# Shaping a minibinder against the endoribonuclease YbeY

Our target was the endoribonuclease YbeY from the Microgenomates group: MLNVLFKTDSHYTVNRPRVRAAISVVLTERKVKGDMEISVIIVGDRMMKSLNKKYRKLDKTTDVLSFPLHDTNYTTPFVDPPDGFLRLGDIVISYPCAVEEAGEENVFVDDKIDELVSHATLHLLGFHHEE

We started from this 77-residue minibinder: MLDDDKVLDDAEKIGKKILEENGFDEKAAMILLMPILFYLLEPDATEEDVRKFVKKEAKKLVKEMKKDPFYEPYRIQ

Here is the predicted structure of the unmutated complex.
């Protein structure tokens, strides 16, 4: 079972069922089993630039960041909430970057968001170098 | 207007300090990232409001981690 926690800046609208479906497809294709939780946060470029600077040391915006709660560098198992869902991590998307990229690629914004979410979900699962 | 860079840095320092003081690995502070981001998206939040919120969430997290065996791996042994 997949639980997706959404937080969106009030200026943006995202198709939440579609995003959830995109994540579910990735989990199914990678044969992930169990109850999973992922957070999806939609922000503007100002907040994304701050996050990218803090965590990637790049003083610029980007389209997506992912924050896995589990990676091979940890010596401890992942941490789960008491409700029994395995928290894979967090996905942060810049809506303005998604709009710009959708325009450049001549696709709908929702198509671009699906792509970014799918890629970020693979990253949360540990597939970091398949760019 | 809030300085997002300064607020994020202060929030991380506060969260890590509280976790470490209670015997947890600082890496557990990543769990606080989403509550902090959710709060920073509030249009009327002040720097003091964010600081108070982070302290509250970190103490809440410590309480949950102490009573839940799923959080045991983050405890400093």

The site spanned two kinds of target surface. A helix presented Arg46, Met47, Leu51, Lys54 and Tyr55, while neighbouring strands offered Lys7, Ile41, Val43 and Phe67. The binder's first helix lay against the target helix, and its second reached across to the strands.

All structures and outcomes here are a model's predictions, plausible but untested by experiment. Each candidate carried one or two swaps and was compared with its parent, the best design up to that point.

## The two contact helices

We began with I31E, which one would expect to bind more weakly than the parent. Ile31, in the binder's second helix, had only grazed the target's Arg87. A glutamate might seem a natural partner for arginine, but the candidate could not be placed reliably, so the contacts left the loss unexplained.

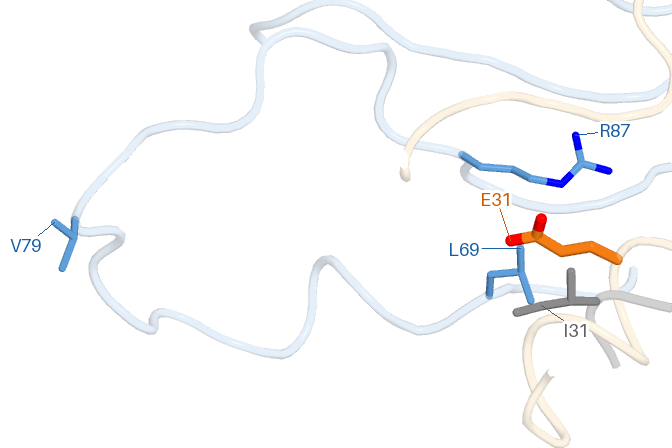
I31E, with the old side chain in gray, the new one in orange, and target residues Leu69, Val79 and Arg87 in blue. Only one of the repeated predictions is pictured each time, with dashes for its possible hydrogen bonds; the discussion ignores those that don't recur across predictions.

The D5N+L8E form performed worse than the parent in the predictions. In the first helix, Asp5 had hydrogen-bonded to the target's Ser50 and formed a salt bridge with its Lys53, while Leu8 rested against target Leu51 and Lys54. No dependable pose emerged. Losing either the charge or the hydrophobic side chain could have been responsible.

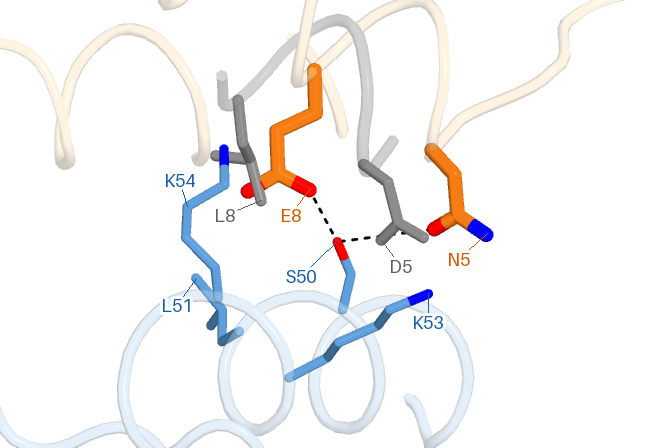
D5N+L8E beside target residues Ser50, Leu51, Lys53 and Lys54.

L33A was predicted to reduce affinity. Leu33, in the second helix, had nestled against the target's Tyr55 and Phe67. Alanine was probably too short to cover those rings, although the candidate's placement was uncertain.

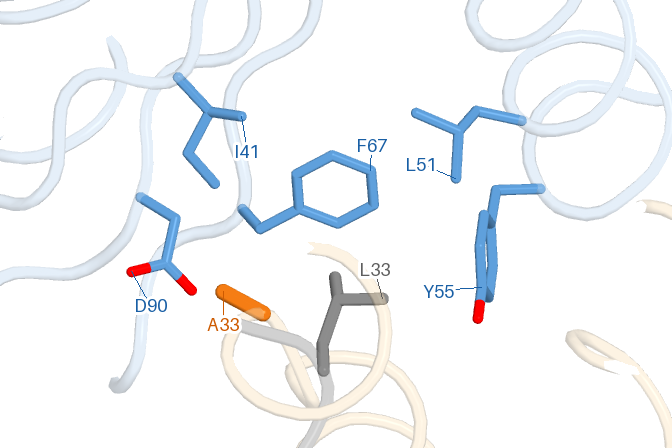
L33A among target residues Leu51, Tyr55 and Phe67.

## The rim and the aromatic patch

Y71M was expected to weaken binding. Tyr71, in the binder's fourth helix, had no lasting contact with the target, and the methionine candidate found no convincing pose. The contacts offered no explanation.

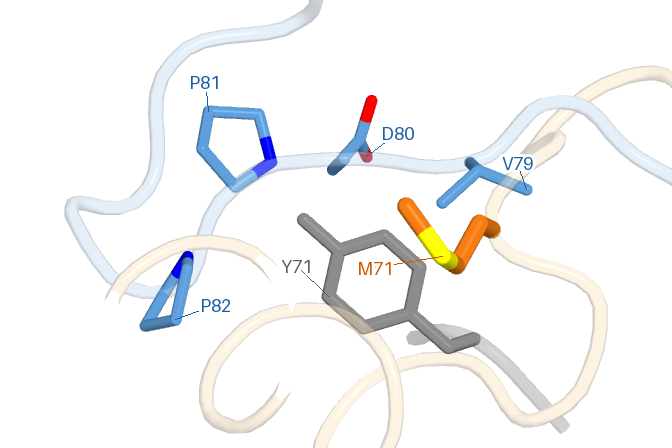
Y71M laid onto the parent's pose, near target residues Val79, Asp80, Pro81 and Pro82.

One would expect the next candidate, D9Q+K27V, to hold the target less tightly than the parent. The binder's Asp9 had formed a salt bridge with target Lys54, whereas Lys27, in the second helix, had no regular partner. Neutralising the aspartate was a plausible cost, but with two swaps and an unresolved pose, that remained a guess.

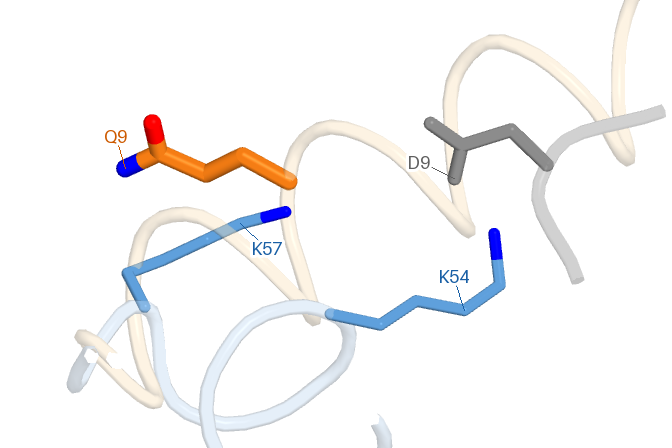
D9Q laid onto the parent's pose, with target residues Lys54 and Lys57.

The P43D+F70I form performed far better in the model and became the new parent. Binder position 43, in a loop, made no consistent contact before or after. In the fourth helix, Ile70 settled against the target's Leu86, where phenylalanine had found no stable partner. Elsewhere, the binder's Glu42 added packing against target Lys7, and its Tyr74 gained a hydrogen bond to the backbone of target Leu69. The smaller, branched side chain may have helped seat the fourth helix, though neither swap was tried alone.

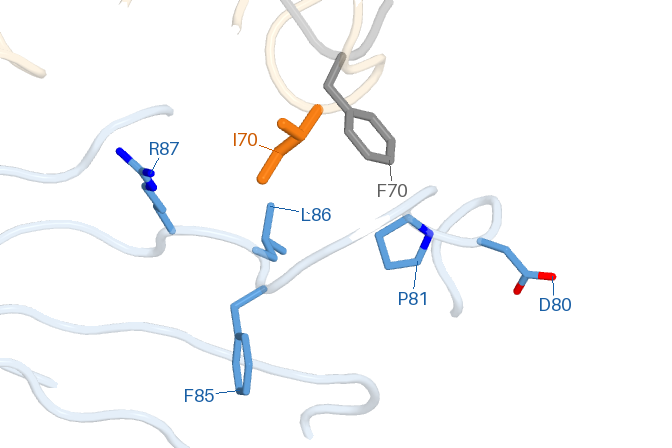
F70I with target residues Pro81, Phe85, Leu86 and Arg87.

L2M+L33K was predicted to reduce affinity sharply against that new parent. The binder's Leu2, in the opening loop, had only brushed target Arg46, while its Leu33 lay against target Phe67. The candidate had no trustworthy pose. A charge on the aromatic patch seemed the likelier culprit, but the methionine could not be cleared.

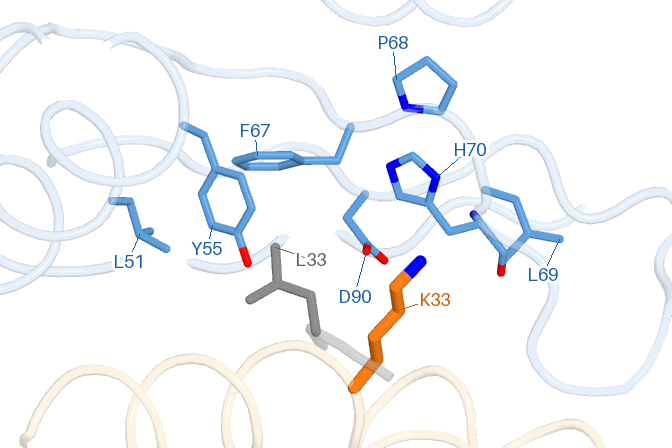
L33K with target residues Leu51, Tyr55, Phe67 and Asp90.

D68N was expected to improve binding, and it was carried forward. In a binder loop, Asp68 had made no persistent contact, whereas Asn68 lightly touched the target's Pro82. The binder's Asp4 also gained packing against target Met47, while its Met34 left target Ile41. A neutral amide may have been easier than a charge to accommodate beside proline, although so faint a contact explained little.

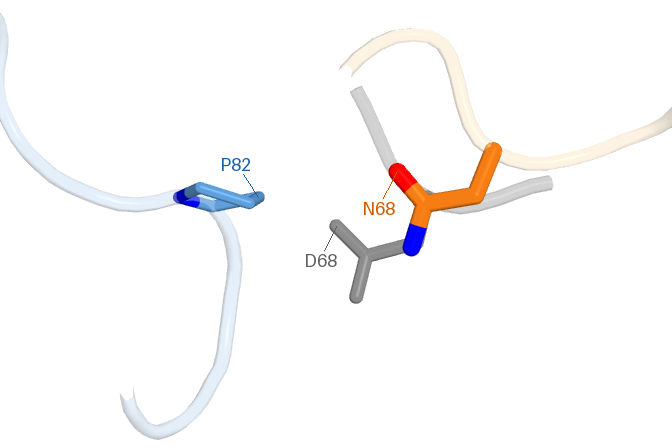
D68N beside the target's Pro82.

## The strands and the neighbouring helix

With F38Y, one would expect much weaker binding than the parent's. Phe38, in the second helix, had lain across the target's Leu5, Phe6, Lys7 and Ile41. Tyrosine kept only Phe6 and Lys7. The binder's Met34 returned to target Ile41, but its Leu2 lost a backbone hydrogen bond to target Arg46. A hydroxyl is costly to bury without a partner, and this one may have pushed the ring off the hydrophobic strand surface.

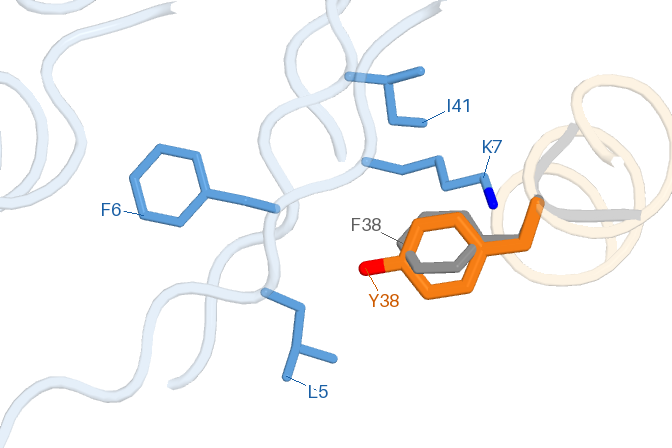
F38Y over target residues Leu5, Phe6, Lys7 and Ile41.

The L37D+L41N form was computed to perform far worse than the parent. In the second helix, Leu37 had covered the target's Ile41, Met47 and Leu51, and Leu41 had met the target's Lys7 and Val43. The pose shifted, leaving Asp37 skimming target Lys7, Asp9 and Ile42, and Asn41 just reaching that same Asp9. The binder's Leu33 and Phe38 also lost some original partners, and new contacts elsewhere did not compensate. Polar side chains apparently suited this hydrophobic centre poorly.

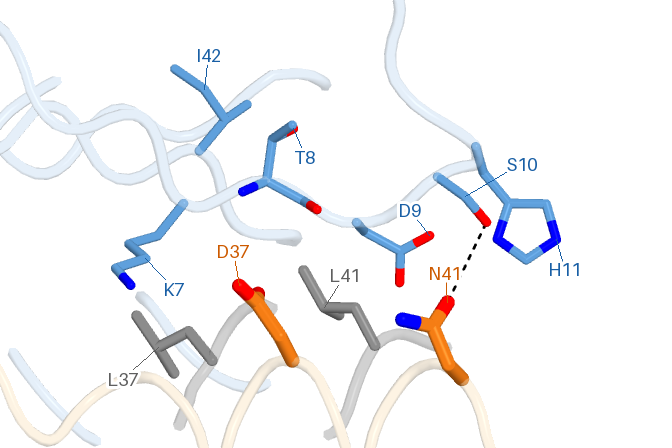
L37D+L41N, with the parent laid onto the new pose, near target residues Lys7, Asp9 and Ile42.

D4Y was predicted to enhance affinity greatly, and this candidate became the parent. In the first helix, Asp4 had formed a salt bridge with the target's Arg46 and touched its Met47. Tyrosine gave up the salt bridge and packed against both. An aromatic ring can lie along arginine and methionine alike, and that broader surface probably outweighed an exposed charge pair.

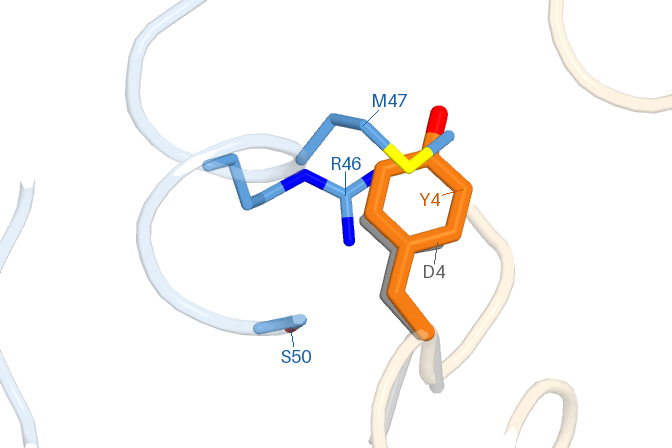
D4Y beside target residues Arg46, Met47 and Ser50.

Y4F+F38W was expected to weaken binding. The binder's Phe4 kept the tyrosine's partners, target Arg46 and Met47. Trp38 held the target's Leu5, Phe6 and Lys7 but lost its Ile41, which binder Met34 picked up, and binder Leu41 lost target Asp9. The echo of F38Y pointed toward the bulky tryptophan, though the missing hydroxyl at position 4 might also have mattered.

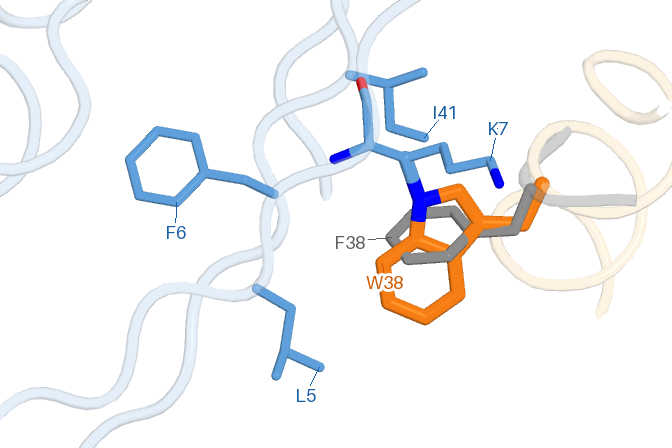
F38W over target residues Leu5, Phe6, Lys7 and Ile41.

## Around the target's Tyr55 and Phe67

One would expect M30R to bind about as tightly as the parent, which therefore stayed. Met30, in the second helix, had leaned on the target's Tyr55 and Phe67, while arginine met its Phe67 and Leu69. Arginine's long hydrocarbon stem may have stood in for methionine, leaving the charge exposed to water.

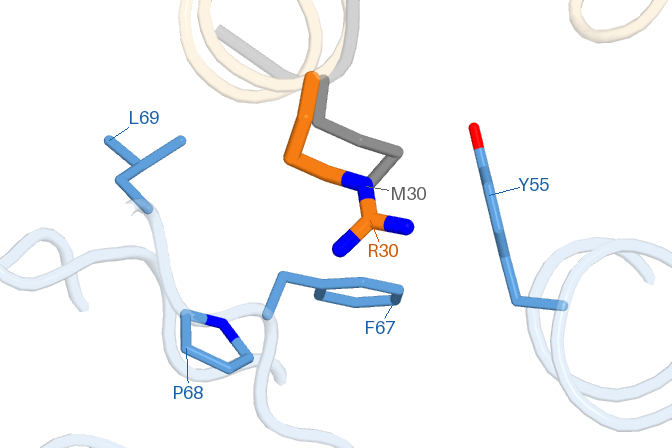
M30R with target residues Tyr55, Phe67, Pro68 and Leu69.

The L33K+L37M form fared far worse than the parent in the predictions. Lys33 still reached the target's Tyr55 and Phe67. Met37 kept target Ile41 and Leu51 and traded Met47 for Val92, while the binder's Met30 lost target Phe67. With so much contact preserved, the cost may have come from partly burying a charge. That fitted the earlier lysine candidate, though neither isolated the swap.

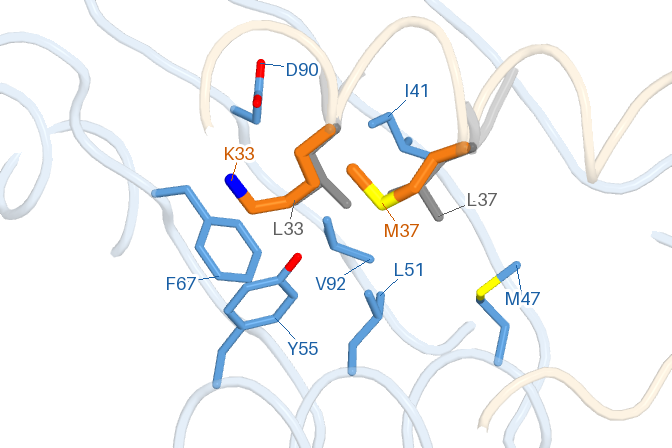
L33K+L37M among target residues Ile41, Met47, Leu51, Tyr55, Phe67 and Val92.

L33I was predicted to lower affinity. Isoleucine retained the target's Tyr55 and Phe67, but the binder's neighbouring Met30 slipped off that tyrosine. Since size and hydrophobicity hardly changed, shape was the likely issue: isoleucine branches closer to the backbone and sits less comfortably in a helix.

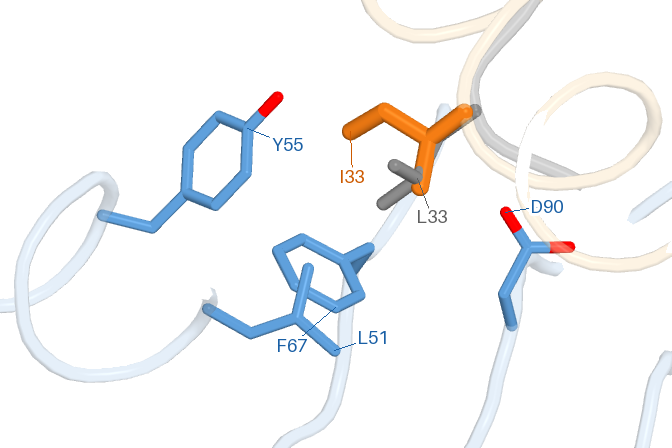
L33I with target residues Leu51, Tyr55, Phe67 and Asp90.

L33P+L41V was expected to weaken binding severely. Pro33 kept the target's Tyr55 but lost its Phe67. Val41 stayed on target Lys7 and Asp9, exchanging Val43 for Thr8 and Met47. The pose moved, and despite some new contacts, the binder's Met30 left both aromatic rings and its Phe38 lost target Phe6. Proline probably distorted the second helix, and the shorter valine may have added to the damage.

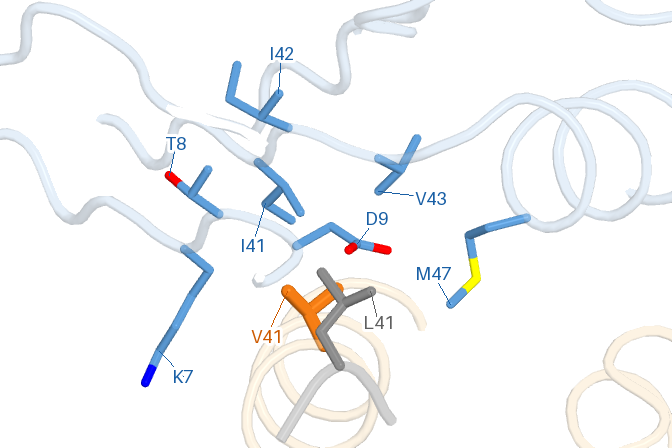
L41V among target residues Lys7, Thr8, Asp9, Val43 and Met47.

## The whole interface

The best design overall carried D4Y+P43D+D68N+F70I. Its interface was confidently modelled, and it was predicted to bind far better than the start.

Here is its sequence: MLDYDKVLDDAEKIGKKILEENGFDEKAAMILLMPILFYLLEDDATEEDVRKFVKKEAKKLVKEMKKNPIYEPYRIQ

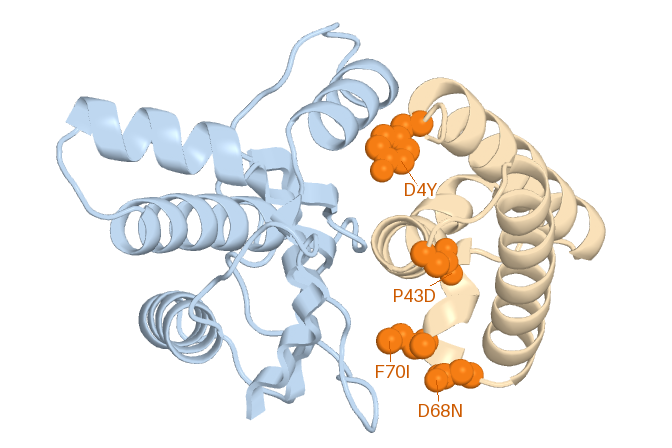
The final complex, with the target in pale blue, the binder in pale orange, and side chains that differ from the start as orange spheres.

So what did this target want? The predictions favored a hydrophobic face on the binder's second helix: Leu33 against the target's Tyr55 and Phe67, Leu37 against its Ile41, Met47 and Leu51, and Phe38 and Leu41 on its strands. Binder position 30 was more forgiving, accepting methionine or arginine.

In the first helix, they favored tyrosine at position 4 against target Arg46 and Met47, with Leu8 retained and the acidic Asp5, Asp9 and Glu12 facing the target's Lys53 and Lys54. At the rim, they favored a neutral Asn68 and, as a pair, Asp43 and Ile70. That isoleucine finished against target Pro82, while binder Tyr74 bonded to the backbone of target Leu69.

The predictions argued against shrinking or reshaping the binder's Leu33, enlarging its Phe38, making Ile31 acidic or trading Tyr71 for methionine. The paired swaps also counselled against lysine or proline at binder position 33, and against polar side chains at positions 37 and 41.